# Side-chain swaps in a minibinder against mycoredoxin

The target is mycoredoxin from Actinomycetes.

Target sequence: MSTLNAPTADRPTIFTTTWCGYCKRLKSQLDRAGVAYDEINIEEVPDGAALVQKANGGNETVPTVWFADGSTLTNPSARQVQDKLA

Starting binder: SKEYRVEVEGKDKELARRLRDLVVRVAPKGIELAARLAGERVKERYGAAEVTVRLAAIDDHTHLFKIKAYDKKGNLLAEFFFKAKEENPHD

Folding the sequences together gives this model.
């Protein structure tokens, strides 16, 4: 049983690491677009790492974005995230 | 086709070299696939109970990934660090 709270419809969760350049770019782009989100650093949260691993065929690939409908996007652009929220 | 320059760090230098060659060969088909296959080779070599493969793009042409292998008690058996940078190949 996962201990993670699922994201709400307007507030997706972004899984990150501290060394992920694309994660920083995505967050910056979403901030500029006014999109609210939560961030989970998978280096600190094992349940987050496990979710990302399942979503990516065994790899803990970041960024991975988790949506209220249970789906994920791997390495998405900010536009792809916004399109999915619309 | 894409060509990659790959650096691998790990205490097991013989395996590190084989993993580098694997990643160079596979990465043009997909860096995710290359990372996963490298993780499988580490798992097989050490008879590990668990292997983690963590991958991030740091820019448009460069990826880092870390492979860690553990026994069933959670002890670290091996770890490898990869930097794979896409090059502009010339035919």

Every structure and binding outcome here is computed, not measured.

1. Q: The starting binder is the first template. Its strand residue V53 rests against target N59 and pairs backbones with target E60. Is V53I worth making? A: Probably not; binding is predicted to fall sharply. The design finds no reliable placement on the target, perhaps because the site lacks room for a larger side chain. V53 stays.

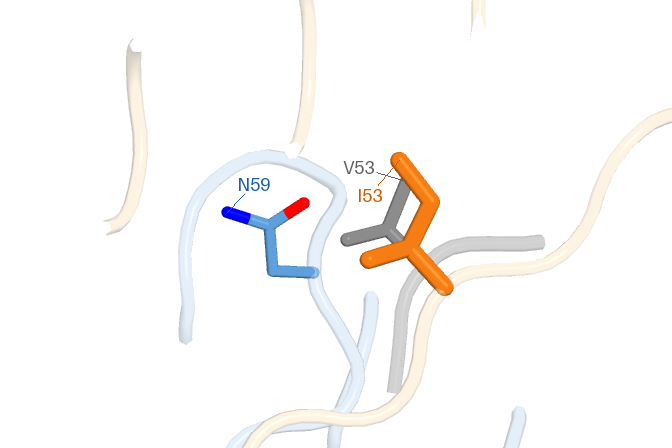
V53I beside target N59, with the old side chain gray, the new one orange and target residues blue. These views use one predicted model apiece and draw its polar contacts as dashes; the text follows the consensus of the predictions, so the two can differ.

2. Q: Binder R54 lies against target T17, W19, I42 and E60, forming a salt bridge with the last. Is the effect of R54I on predicted affinity positive, negative or null? A: Strongly positive. Isoleucine gives up the salt bridge but keeps those neighbours and adds target E43. Binder I58 also meets target G21, and binder D60 gains a backbone hydrogen bond to target Y22. A compact, branched side chain probably suits the nonpolar patch at target W19 and I42. This design becomes the template.

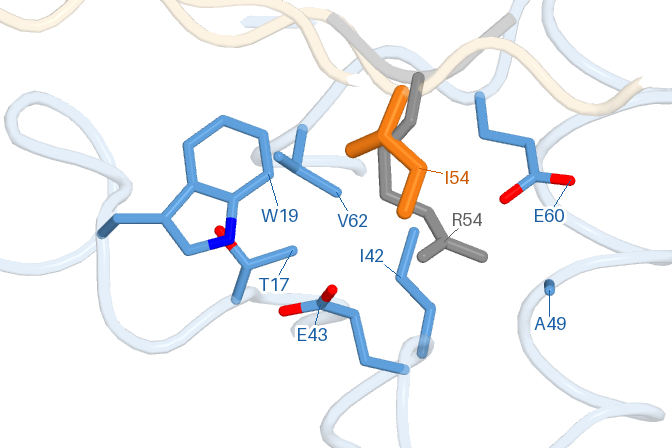
R54I among target T17, W19, I42, E43 and E60.

3. Q: Binder I54 and A56 both touch target W19, while binder D60 hydrogen-bonds to target Y22. Is a design with I54V, A56R and D60E tighter or looser than the template? A: Much looser, by prediction, with no dependable bound arrangement. Crowding by arginine is plausible, but the three swaps cannot be separated. None is kept.

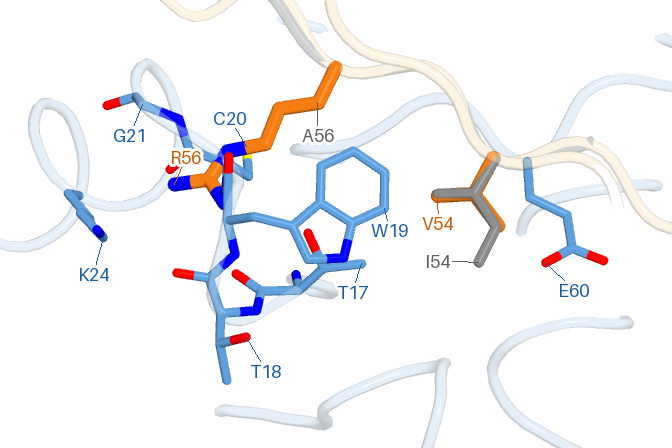
I54V and A56R overlaid on the template's pose, near target T17, W19, C20 and E60.

4. Q: Binder L55 pairs its backbone with target E60 and V62. Would binding be better or worse after L55F? A: Worse, the prediction says. Phenylalanine keeps that pairing and reaches target N59, but binder V53 loses its hold on target N59 and E60, and binder E32 loses its backbone bond to target N59. The ring may nudge these neighbours aside. L55 stays.

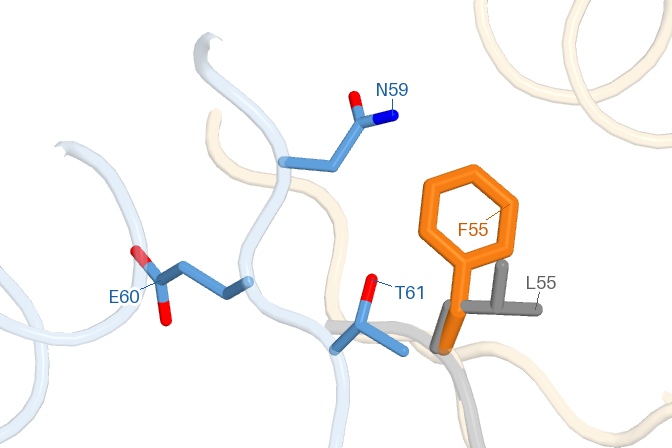
L55F beside target N59, E60 and T61.

5. Q: Binder A56 nestles against target W19 and C20. Is A56L worthwhile? A: Probably not; a large drop in binding is predicted, and no convincing complex forms. Together with the design containing A56R, this suggests space for only a small residue. Alanine stays.

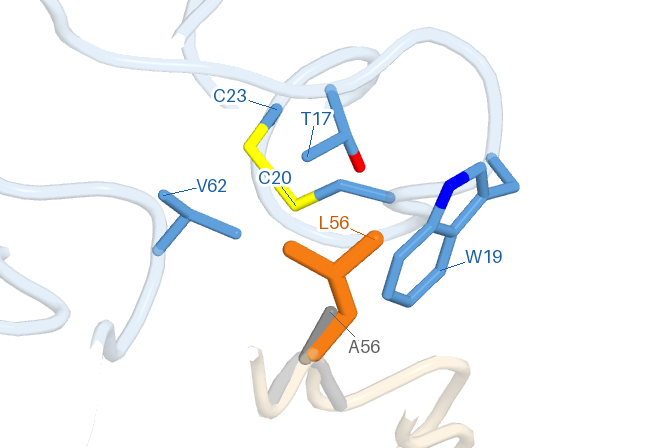
A56L overlaid on the template's pose, near target W19, C20, C23 and V62.

6. Q: Binder D60, in a loop, makes both backbone and side-chain hydrogen bonds with target Y22. Is the effect of D60M positive, negative or null? A: Negative for predicted affinity. Only the backbone bond survives, and the loss of aspartate's polar contact is the likely cost. D60 stays.

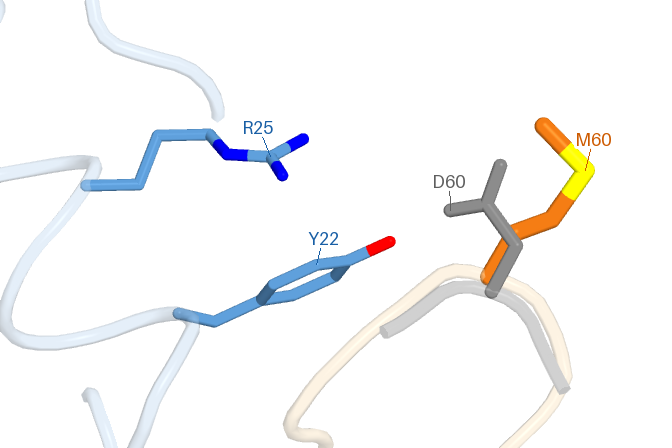
D60M beside target Y22 and R25.

7. Q: Binder R36 grazes target N59, binder I54 covers the patch around target W19, and binder A57 touches and pairs backbones with target Y22. Do R36E, I54V and A57M make a tighter or looser binder? A: Looser, as modelled. E36 hydrogen-bonds to target N59 and M57 adds a backbone bond to target G21, but V54 no longer reaches target T17 or E43. That thinner packing may be responsible, though no swap is isolated. The template stands.

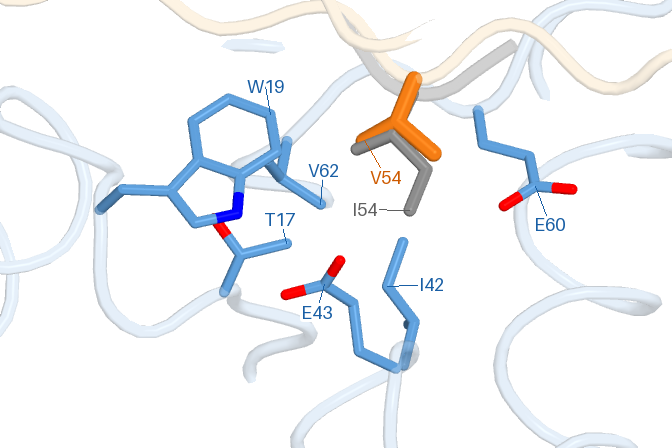
I54V among target T17, W19, I42, E43 and E60.

8. Q: Binder I54 contacts target T17, W19, I42, E43 and E60. Would the design bind better or worse after I54L? A: Worse, according to the prediction. Leucine touches the same residues, so the contacts do not explain the drop. Isoleucine's branching near the backbone generally favors strands and may matter here. I54 stays.

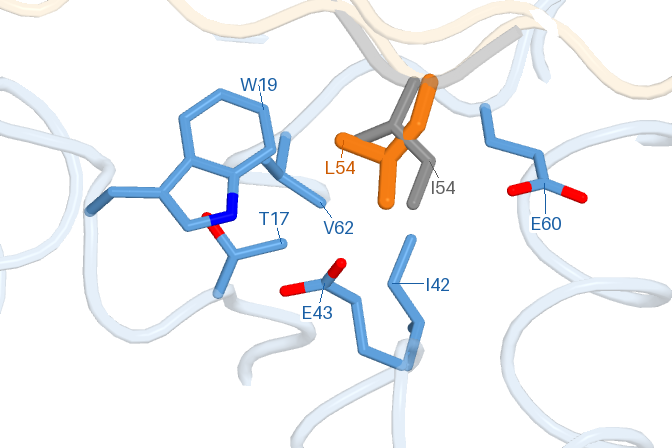
I54L among target T17, W19, I42, E43 and E60.

9. Q: Binder E32, on a helix, has a backbone hydrogen bond with target N59. Is E32T worth making? A: Probably not; binding is predicted to fall. That bond persists and binder K68 gains a salt bridge to target E43, so the contacts offer no clear cause. E32 stays.

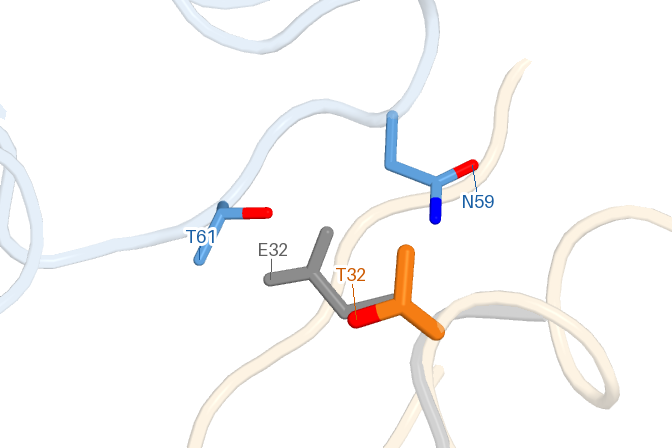
E32T beside target N59 and T61.

10. Q: Binder I54 lies against target W19, while binder A57 and, faintly, D59 touch target Y22. Is the combined effect of I54K, A57L and D59Y positive, negative or null? A: Strongly negative for predicted binding, leaving no trustworthy placement. Lysine may suit the nonpolar patch as poorly as arginine, but either other swap could contribute. None is kept.

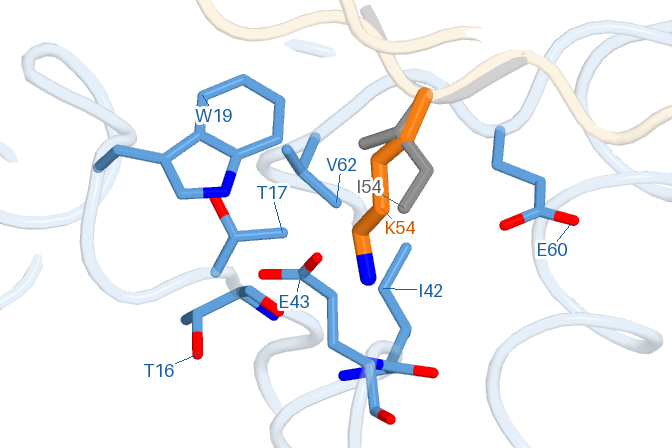
I54K overlaid on the template's pose, near target T17, W19, I42, E43 and E60.

11. Q: Binder T52 only brushes target E60. Is the T52R design tighter or looser than the template? A: Tighter, by prediction. Arginine forms a salt bridge with target E60 and a hydrogen bond to the backbone of target I42. Binder K68 also pairs with target E43, although binder I54 slips off target I42. Arginine's reach and charge probably suit this acidic edge. This design becomes the template.

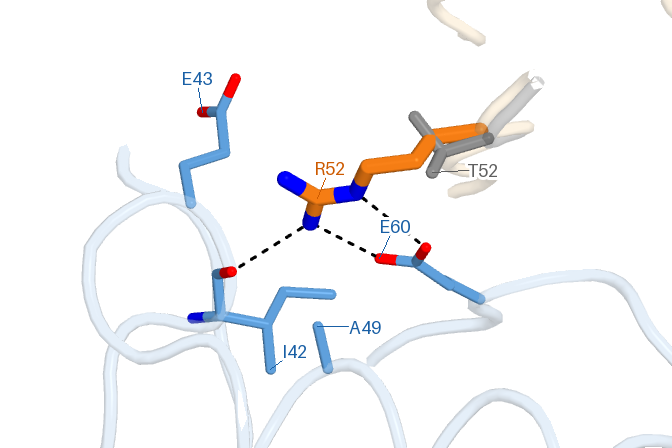
T52R near target I42, E43, A49 and E60.

12. Q: Binder R52 and K68 form salt bridges with target E60 and E43 respectively, and binder D59 skims target Y22. Would binding be better or worse after R52N, D59V and K68N? A: Far worse, as computed. N52 merely touches target E60, N68 hydrogen-bonds to target E43, and V59 leans on target Y22, which loses its backbone bond to binder A57. Removing both salt bridges is a likely cause, though each swap's share is unknown. The template stands.

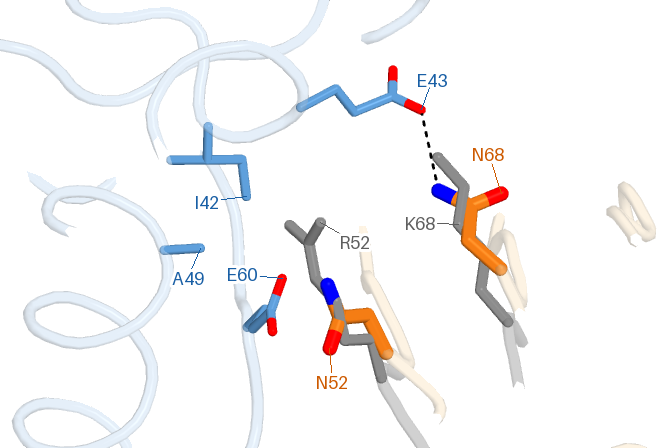
R52N and K68N near target I42, E43, A49 and E60.

13. Q: In this template, binder R36, A57 and L64 rest against target N59, Y22 and W19 respectively. Are R36N, A57M and L64A worth making together? A: Probably, yes; a gain in binding is predicted. N36 hydrogen-bonds to target N59, M57 adds a backbone bond to target G21, and A64 still touches target W19. Binder D60 gains a salt bridge to target R25 while losing its backbone bond to target Y22. The new polar contacts may outweigh the losses, but no single swap can take credit. All three enter the template.

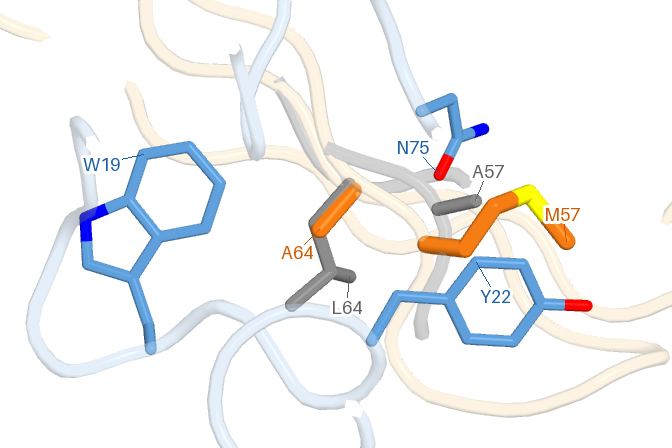
A57M and L64A near target W19, Y22 and N75.

14. Q: Binder I54 and F81 touch target W19, and binder D60 engages target Y22 and R25. Is the effect of I54R, D60N and F81L positive, negative or null? A: Strongly negative for modelled affinity. R54 forms salt bridges with target E43 and E60, but binder K68 loses its own to target E43. N60 lacks the bridge to target R25, and L81 makes no lasting contact. The new charge pairs apparently cannot repay these combined losses. None of the swaps is kept.

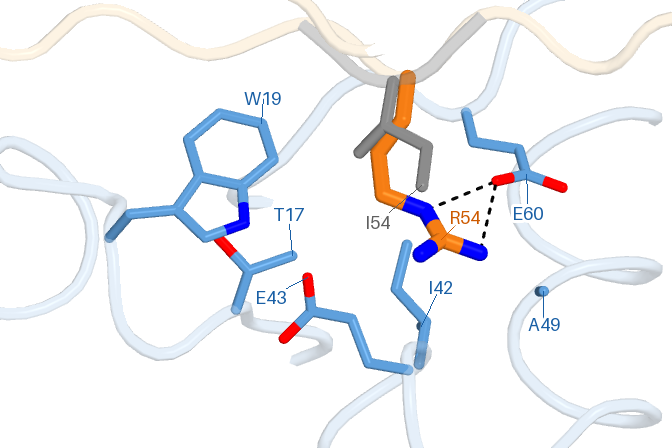
I54R among target T17, W19, I42, E43 and E60.

15. Q: Binder R52 bonds to target I42 and E60, while binder L55 and F81 touch target N59 and W19 respectively. Do R52M, L55V and F81Y give a tighter or looser binder? A: Looser, by prediction. M52 touches target E60 without either polar bond, V55 keeps its backbone pairing but leaves target N59, and Y81 remains on target W19. Losing arginine's bonds is a plausible cause, though not an isolated one. The template stands.

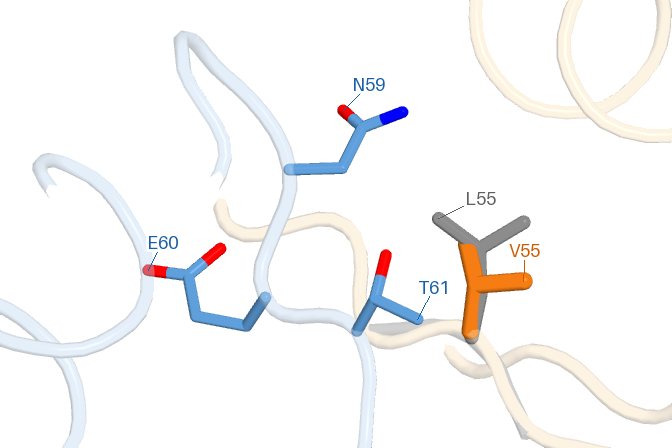
L55V beside target N59, E60 and T61.

16. Q: Binder I54 now sits against target W19 and E60. Would binding be better or worse after I54Y? A: Much worse, the prediction says. Tyrosine also reaches target I42 and E43, but binder R52 loses its bonds to target I42 and E60, and binder V53 leaves target N59. The bulky ring probably displaces useful neighbours. I54 stays.

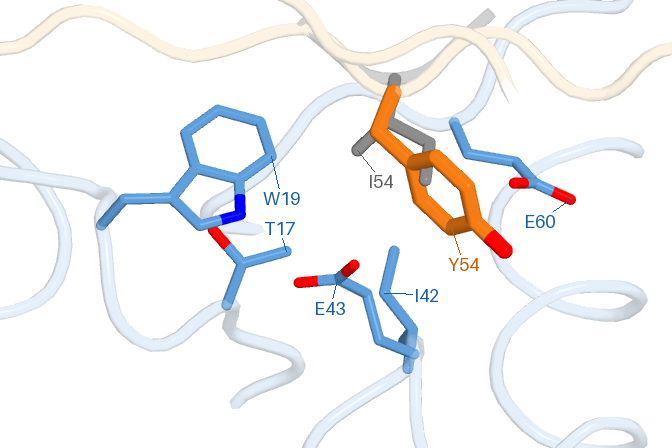
I54Y among target T17, W19, I42, E43 and E60.

The best overall is design 13, which carries R36N, T52R, R54I, A57M and L64A. Its interface is modelled with confidence, and it is predicted to bind far better than the start.

Its sequence: SKEYRVEVEGKDKELARRLRDLVVRVAPKGIELAANLAGERVKERYGAAEVRVILAMIDDHTHAFKIKAYDKKGNLLAEFFFKAKEENPHD

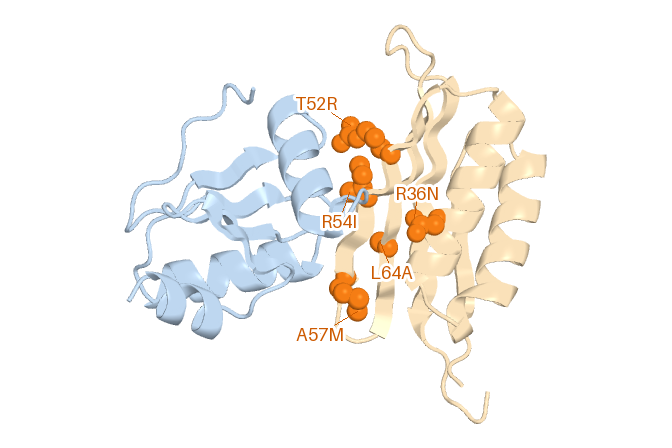
The whole final complex, with the target pale blue, the binder pale orange and side chains that differ from the start as orange spheres.

The predictions favor a binder strand, spanning positions 52 to 57, that pairs its backbone with target E60, V62, G21 and Y22. Its central side chains do best when nonpolar and closely sized: valine at 53, leucine at 55, and isoleucine at 54 with a small alanine at 56 against target W19.

Around that core, they favor arginine at 52 for target E60 and aspartate at 60 for target Y22 and R25. Glutamate outperforms threonine at 32. Binder N36, M57, A64, K68 and F81 belong to the best design, but are tested only in combined swaps. The predictions argue against extra bulk at 53, 55 or 56, against a charged or aromatic residue at 54, and against removing the charges at 52 and 60.